# Side-chain requirements for a minibinder against a NIPSNAP domain-containing protein

Target, a NIPSNAP domain-containing protein from Alphaproteobacteria: MSATTAPGMVEQTYLKAEPGARAALARYIVANWLAMDRVATEQGWFDGYTLHENADGDAAGWDLLVTVHYRSADGYADPATQAAFEAIRRAHREVSIDGRRLAQLGRIVRHQRLRPIAPVLPPASPLPPAAVSGPQR

Starting binder, 81 residues: MSDSELEGDVSMEELKDLLFIALALGEDPRRYVRVLLKKYGKAGEKAVEKVYEEVGKMDDKELKKKLEEAIRRAEEARRRR

Structure prediction before any mutation:
């Protein structure tokens, strides 16, 4: 019934690390959250995901930023996306970092949803859009 | 449980318990934090901070005891809905 697709929702999760724990927190996020986000991307529910660290020091009040690019314009509110990610989450087995729980490494301090208005072409686009014919990831 | 259900019928106290449970079990907490921040703004921010602080300070024995309590409260709240 969908005539066209609106751009997928982009969702940002900002984390503040405990003192001295930024590297361990990043390893935790890679081993756990990004592992699940990768599966969701491989299944076609996400278009991609990134982890960035704050380059400007502690003034902004956060250390790490996780960004998820949903296929759906509704993002996680899309019921099919929710169901798929819940299944991925249930299948995921937590990986400890240094024997510490997430809350001992850091906490989420901000969450933000973004609707793309003007997409930016990736700097390393592998092919022009008209030439792309490969299989899905 | 859908995000729509979490935003509508679930109290702040139940959301705090769900977040606590997720953190204690090492499950992805993003869903519960998302709803707390969206639904309660600054009060949600303080709630998230408090739950993280509590879980981060507990030793394993206290965490297990509090986890059992949080699960019971969440189950009771769900039955009332």
């Amino acid at each position: 019934m969908s005539a066209t697709t609106a751009p997928g929702m982009v969702e940002q999760t900002y984390l503040k690390a405990e003192p001295g724990a930024r590297a361990a927190l990043a390893r935790y996020i890679v081993a756990n959250w990004l592992a699940m986000d990768r599966v969701a991307t491989e299944q076609g529910w996400f278009d991609g995901y990134t982890l960035h660290e704050n380059a400007d020091g502690d003034a902004a009040g956060w250390d790490l930023l996780v960004t998820v690019h949903y296929r759906s314009a509704d993002g996680y509110a899309d019921p099919a996306t929710q169901a798929a990610f819940e299944a991925i989450r249930r299948a995921h087995r937590e990986v400890s970092i240094d024997g510490r729980r997430l809350a001992q490494l850091g906490r989420i301090v901000r969450h933000q949803r973004l609707r793309p208005i003007a997409p930016v072409l990736p700097p390393a686009s592998p092919l022009p859009p008209a030439a792309v014919s490969g299989p899905q990831r | 449980m859908s995000d729509s259900e979490l935003e509508g019928d679930v109290s702040m106290e139940e959301l705090k318990d769900l977040l606590f449970i997720a953190l204690a079990l090492g499950e992805d907490p993003r869903r519960y934090v998302r709803v707390l921040l969206k639904k309660y703004g600054k009060a949600g921010e303080k709630a998230v901070e408090k739950v993280y602080e509590e879980v981060g300070k507990m030793d394993d024995k206290e965490l297990k005891k509090k986890l059992e309590e949080a699960i019971r409260r969440a189950e009771e709240a769900r039955r009332r809905r």

The site spans strands, helices and loops of the target. From the binder's third helix, Pro29 and Arg30 lie against target Trp33, while Arg30, Arg31 and Arg34 form salt bridges with target Asp37, Glu86 and Glu11, respectively. The binder's fourth and fifth helices meet the target between Arg101 and Arg107, and binder Asp3 reaches target Tyr76 and Gln82.

All structures and binding outcomes here are model predictions, and experiments might show otherwise. Each round applies one or more swaps to the parent sequence, meaning the best design up to that point.

## 1. R30Y

Against the target, the R30Y variant is predicted to perform far worse than the parent sequence. Binder Arg30 rests against target Thr13 and Trp33 and pairs with Asp37, whereas the tyrosine variant has no reliable bound structure. Tyrosine is neutral and rigid, so loss of the salt bridge and poor fit are both plausible causes. The swap is discarded.

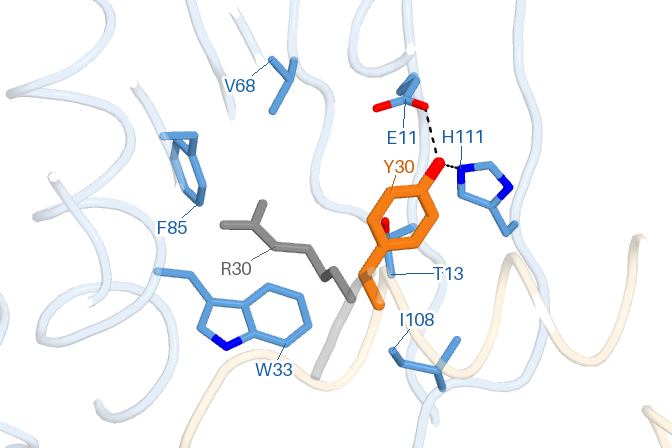
R30Y, with the old side chain in gray, the new one in orange and target residues, including Thr13, Trp33 and Ile108, in blue. Dashes in these pictures mark polar contacts in a single prediction; only those that persist from model to model count as bonds in the text.

## 2. D3E + R30K + Y52E + V55G

For this binder, D3E + R30K + Y52E + V55G is expected to hinder binding severely. No dependable complex emerges, and the parent stays. Lys30 keeps the positive charge but has less reach than arginine. Glu52 puts a charge where tyrosine covers target Ala103, Gly106 and Arg107, and Gly55 removes a side chain touching Ala103. With Asp3 also lengthened, the loss cannot be assigned to one swap.

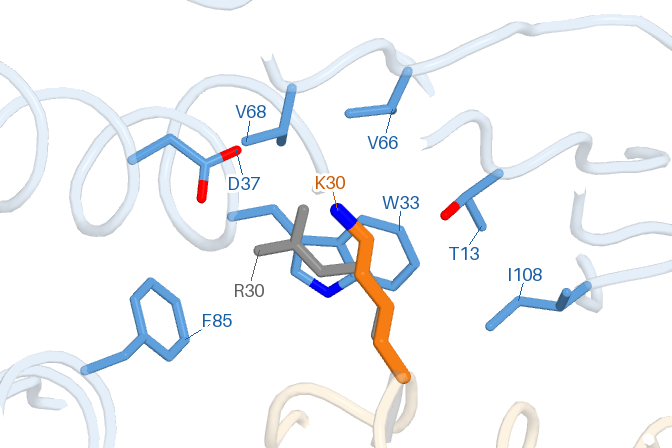
R30K, with the variant laid onto the parent's pose, near target Thr13, Trp33 and Asp37.

## 3. R30F

The model says R30F greatly weakens the interface, and the swap is dropped. The binder again cannot be placed with confidence. Phenylalanine lacks tyrosine's hydroxyl, so that group is unlikely to explain round 1. Neither ring can replace arginine's charge pairing with target Asp37.

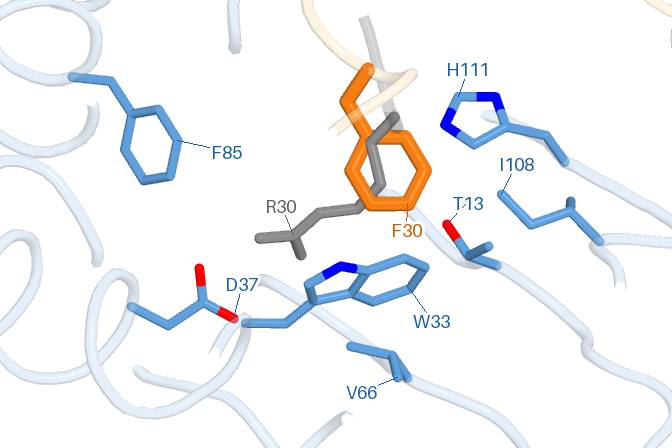
R30F beside target Thr13, Trp33, Asp37 and Phe85.

## 4. A24V + R30L + R34K + V55Q

A24V + R30L + R34K + V55Q appears highly detrimental to predicted binding and is set aside. The variant's position on the target is uncertain. Leu30 cannot form a salt bridge to target Asp37, and Lys34 shortens the side chain that pairs with Glu11 and lies against Tyr76 and His111. The swaps at binder positions 24 and 55 add bulk near target Arg101. Their separate effects are unresolved.

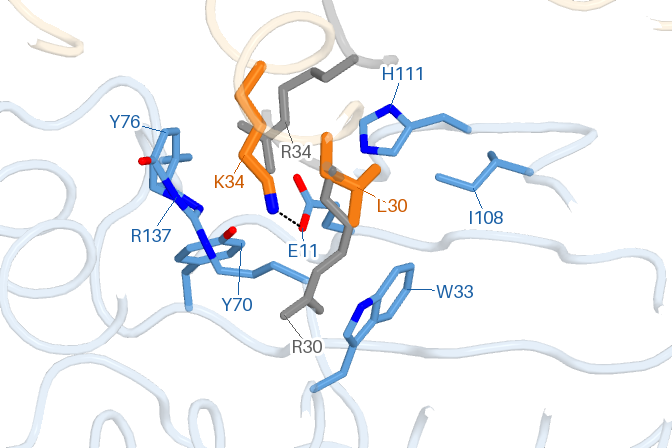
R30L and R34K among target Glu11, Trp33, Tyr76 and His111.

## 5. R30H

Computed binding strength for the R30H variant seems far lower than for the parent sequence, which is retained. No trustworthy binding mode is found. Histidine can form hydrogen bonds, but it is short and mostly uncharged at neutral pH, which probably makes it a poor partner for target Asp37.

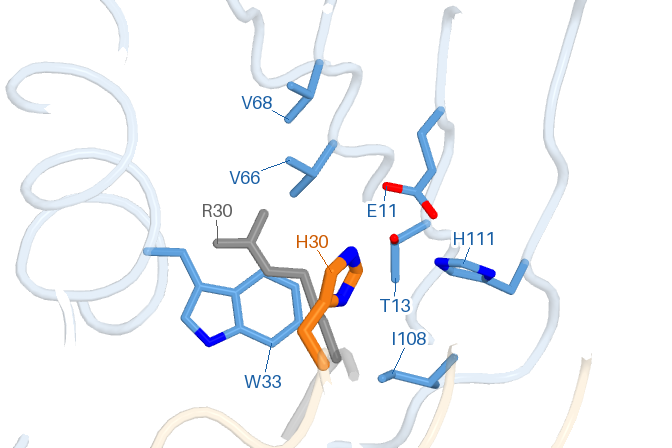
R30H near target Glu11, Thr13, Trp33 and His111.

## 6. D28F

Once D28F is in the sequence, affinity is predicted to be lower. Asp28, in a binder loop, touches target Met36 and Arg89. Phenylalanine keeps Arg89 but exchanges Met36 for Tyr76 and Phe85. Elsewhere, binder Pro29 loses target Leu102, and the backbone hydrogen bond between binder Met58 and target Arg101 disappears. The ring may gain its aromatic neighbors by shifting the binder. Asp28 stays.

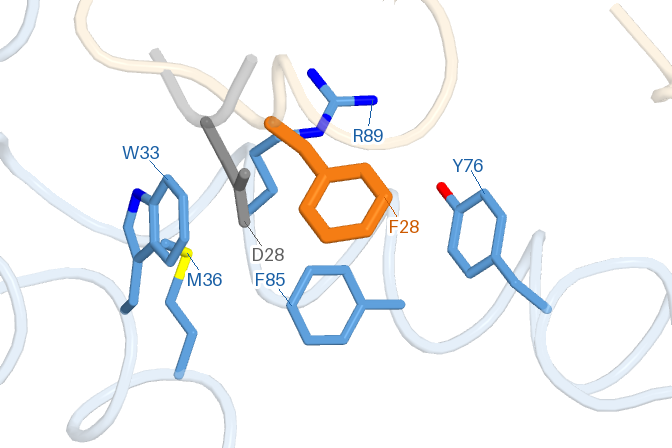
D28F with target Met36, Tyr76, Phe85 and Arg89.

## 7. G56A

The G56A variant is predicted to outperform the parent sequence against the target. Gly56, in the binder's fourth helix, only grazes target Arg101, Ala103 and Gln104. Alanine sits against Ala103 and Gln104 and gains a backbone hydrogen bond to the latter. Its methyl group probably fills a small gap, and alanine also favors a helix more than glycine does. This variant becomes the parent.

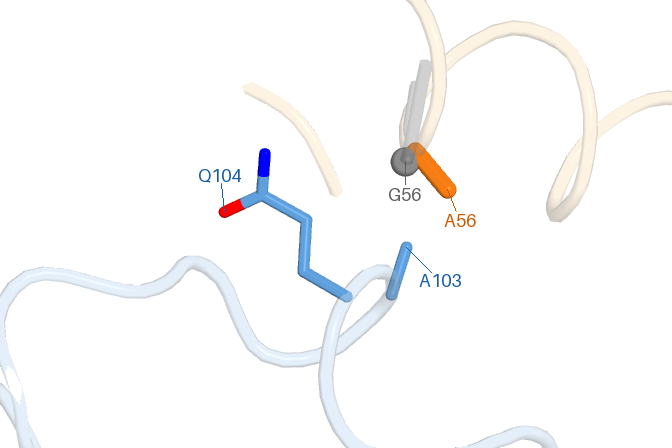
G56A next to target Ala103 and Gln104.

## 8. Y52F

In the calculations, Y52F helps binding greatly. Binder Tyr52 lies over target Ala103, Gly106 and Arg107, whereas phenylalanine contacts Leu102, Ala103, Arg107 and Ile108. Removing the hydroxyl likely lets the ring settle against the aliphatic side chains without burying a polar group.

The gain comes despite losses elsewhere: binder Leu37 leaves target Arg110, binder Glu49 loses a salt bridge to Arg107, and binder Val55 loses its backbone hydrogen bond to Arg101. Phe52 joins Ala56 in the parent.

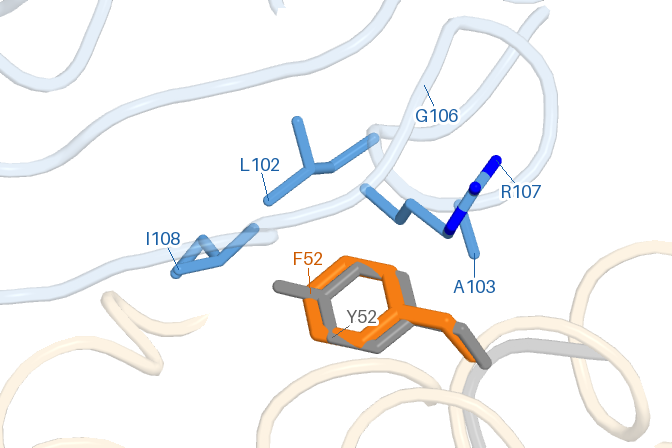
Y52F among target Leu102, Ala103, Gly106, Arg107 and Ile108.

## 9. D3E

According to the model, D3E leaves the strength of the interface about the same. Binder Asp3 touches target Tyr76 and Gln82 and hydrogen-bonds to Gln82. Glutamate keeps only the backbone hydrogen bond, suggesting that the other contacts contribute little. The parent is unchanged.

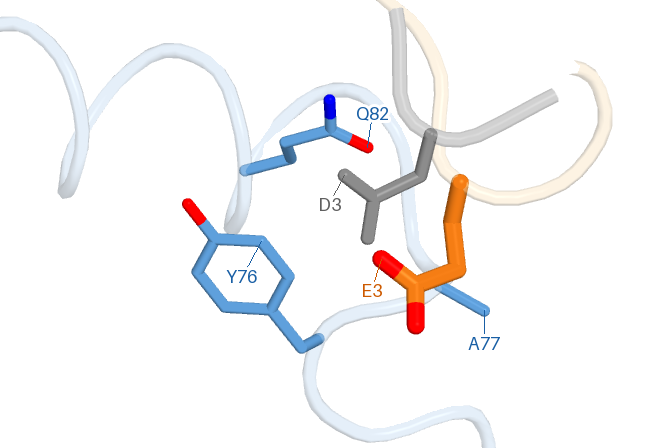
D3E near target Tyr76, Ala77 and Gln82.

## 10. S2K + P29Y + R30Y + L37E

S2K + P29Y + R30Y + L37E appears very damaging to modelled binding and is rejected. The variant has no convincing docked arrangement. R30Y, already costly alone, could be sufficient. In addition, Tyr29 replaces a compact proline against target Trp33 and Leu102, Glu37 puts a charge where leucine meets target His111, and Lys2 alters a residue that scarcely reaches Gln82.

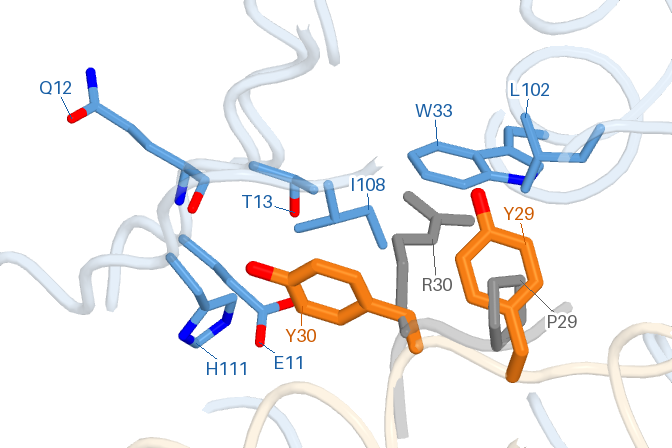
R30Y and P29Y, with the variant laid onto the parent's pose, near target Thr13, Trp33 and Leu102.

## 11. R30L

Predicted binding for the R30L variant is weaker than for the parent sequence. Leucine lies against target Trp33 and Ile108 but gives up Thr13 and the Asp37 salt bridge. Binder Asp3 moves from target Gln82 to a hydrogen bond with Tyr76, and both it and binder Asp28 pair with target Arg89. Binder Arg34 loses His111. Nonpolar contact apparently replaces only part of what arginine supplies, so Arg30 remains.

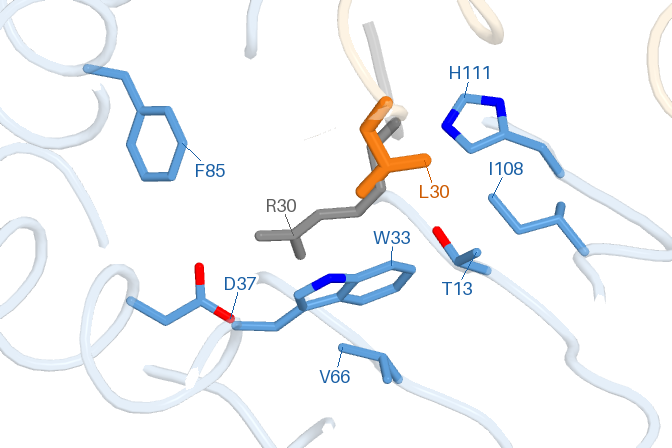
R30L beside target Thr13, Trp33, Asp37 and Ile108.

## 12. R30E

With R30E in place, affinity is expected to be much lower, and the swap is not kept. Glutamate hydrogen-bonds to target Thr13 and touches His111, but it loses Trp33 and Asp37 and sits close to the like charge of Glu11. Binder Asp3 and Asp28 also lose hold of target Gln82 and Met36, respectively. A region bordered by Glu11 and Asp37 probably disfavors another acid.

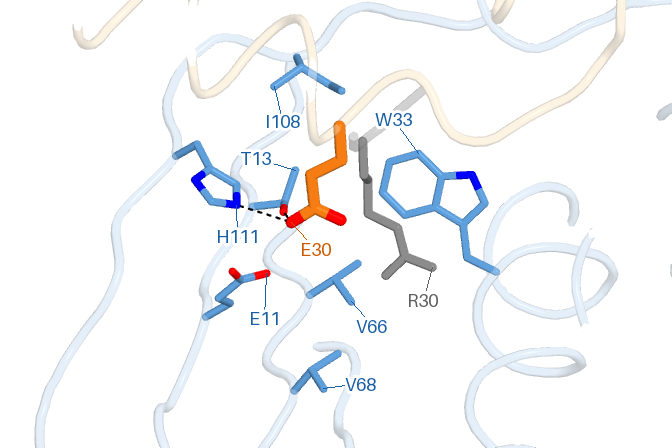
R30E near target Glu11, Thr13, Trp33 and His111.

## 13. R31Q

Against the target, the R31Q variant performs on par with the parent sequence in the model. Glutamine keeps binder Arg31's contact with target Tyr76 but lacks its salt bridge to Glu86. Binder Glu49 gains contact with target Arg107, while binder Asp3 no longer rests against Gln82. The Glu86 pairing thus seems dispensable, although the swap offers no advantage and is not adopted.

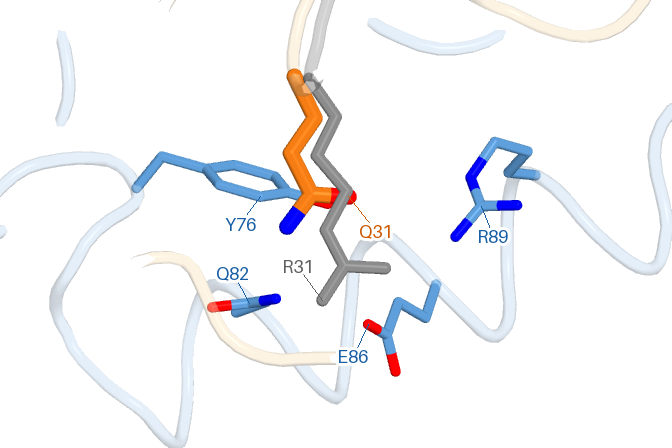
R31Q with target Tyr76, Glu86 and Arg89.

## 14. G26Y + R30D + R31Y + F52M

G26Y + R30D + R31Y + F52M is predicted to impair binding heavily, so the parent stands. No bound geometry can be trusted. Asp30 brings an acid toward target Asp37, recalling round 12, and Met52 removes the ring that meets Leu102 and Ile108. The tyrosines add bulk to a binder loop and beside target Tyr76. The charge reversal is a likely contributor, but it is not isolated.

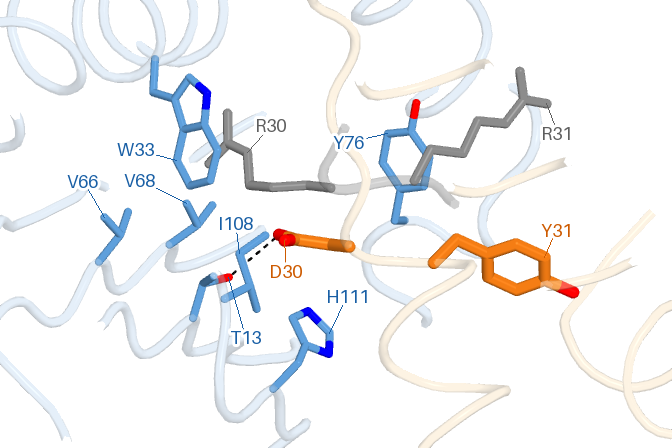
R30D and R31Y among target Thr13, Trp33, Tyr76 and His111.

## 15. R31E

The model indicates that R31E leaves binding essentially unchanged. Glutamate still touches target Tyr76, and although it sits near the like charge of Glu86, it forms a salt bridge with Arg89. Binder Ser2 gains a backbone hydrogen bond to target Gln82, while binder Asp3 and Arg30 lose packing against Gln82 and Thr13, respectively. With both an acid and a base nearby, position 31 seems able to accommodate either charge. The parent keeps arginine.

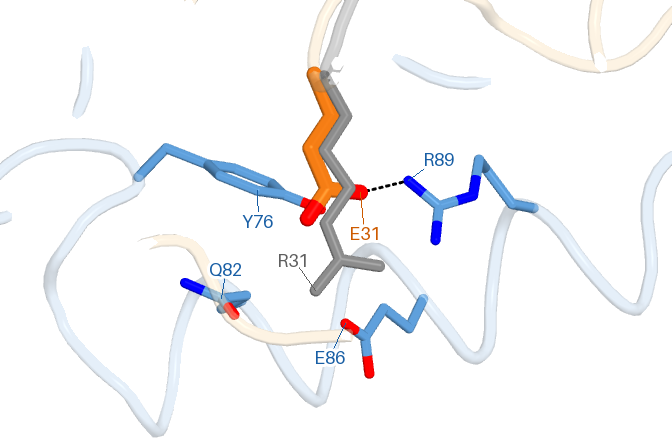
R31E with target Tyr76, Gln82, Glu86 and Arg89.

## 16. D3E + K38R + A43E + E49K

D3E + K38R + A43E + E49K appears beneficial to predicted binding. Binder Arg38 adds contact with target His111 and Arg113, and Lys49 lies along target Arg107, which glutamate only brushes. Binder Leu37 regains target Arg110, while Arg30 loses Thr13. Glu3 keeps only the backbone hydrogen bond to Gln82, and position 43 has no stable target contact before or after.

Arg38 and Lys49 both sit near positive charges, so closer packing may outweigh repulsion. D3E is neutral alone in the model, but no single swap can be credited. All four enter the parent.

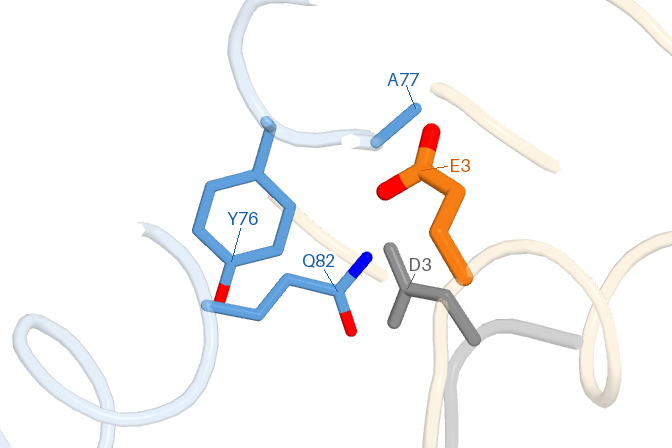
D3E beside target Tyr76, Ala77 and Gln82.

## 17. S2T + E3D + P29F + A56Q

Computed binding strength for S2T + E3D + P29F + A56Q is far below that of the parent sequence, which is kept. The complex cannot be modelled reliably. Thr2 is a modest change near target Gln82, and Asp3 restores a previously tolerated residue. Suspicion therefore falls on Phe29, by target Trp33 and Leu102, and Gln56, by Ala103. Either could crowd the interface, though neither is tested alone.

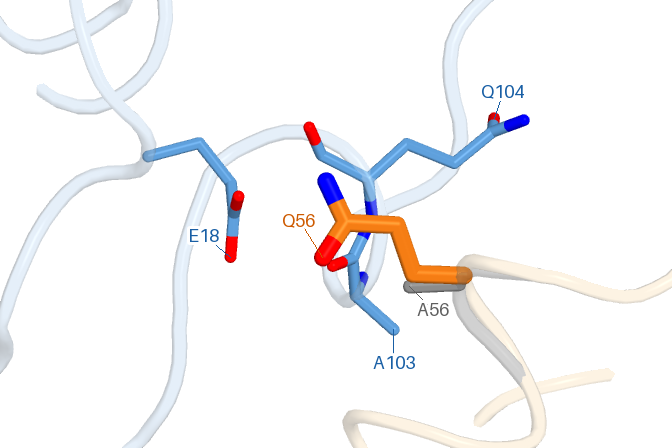
A56Q, with the variant laid onto the parent's pose, near target Glu18, Ala103 and Gln104.

## The resulting design and what the target favors

The best design comes from round 16 and carries D3E + K38R + A43E + E49K + Y52F + G56A. It is predicted to bind far better than the starting binder, with a confidently modelled interface.

Final binder: MSESELEGDVSMEELKDLLFIALALGEDPRRYVRVLLRKYGKEGEKAVKKVFEEVAKMDDKELKKKLEEAIRRAEEARRRR

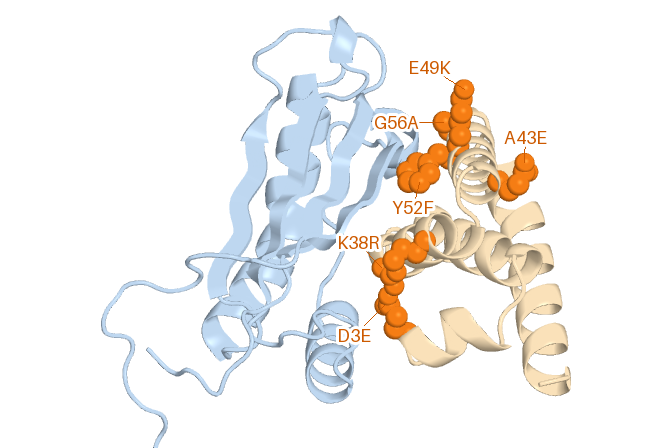
The final complex, with the target in pale blue, the binder in pale orange and side chains that differ from the start as orange spheres.

The predictions favor arginine at binder position 30, where it can both lie against target Trp33 and pair with Asp37. Aromatic residues, histidine, leucine and glutamate all do worse there, while lysine and aspartate appear only in unsuccessful combinations. They also favor phenylalanine over tyrosine at position 52, against target Leu102, Ala103 and Ile108, and alanine over glycine at position 56, beside Ala103.

Around these positions, the modelled interface retains binder Pro29 against target Trp33 and Leu102, binder Val33 against Ile108, and salt bridges from binder Arg34 to Glu11 and from binder Asp60 to Arg101. None of these is varied alone. Arg38 and Lys49 are compatible with the target's basic strand, although their benefit is seen only within a group of swaps. Position 3 accepts either acid, and position 31 accepts arginine, glutamine or glutamate.

The predictions argue against replacing Arg30 and against phenylalanine at position 28. More tentatively, they discourage bulky side chains at positions 29 and 56.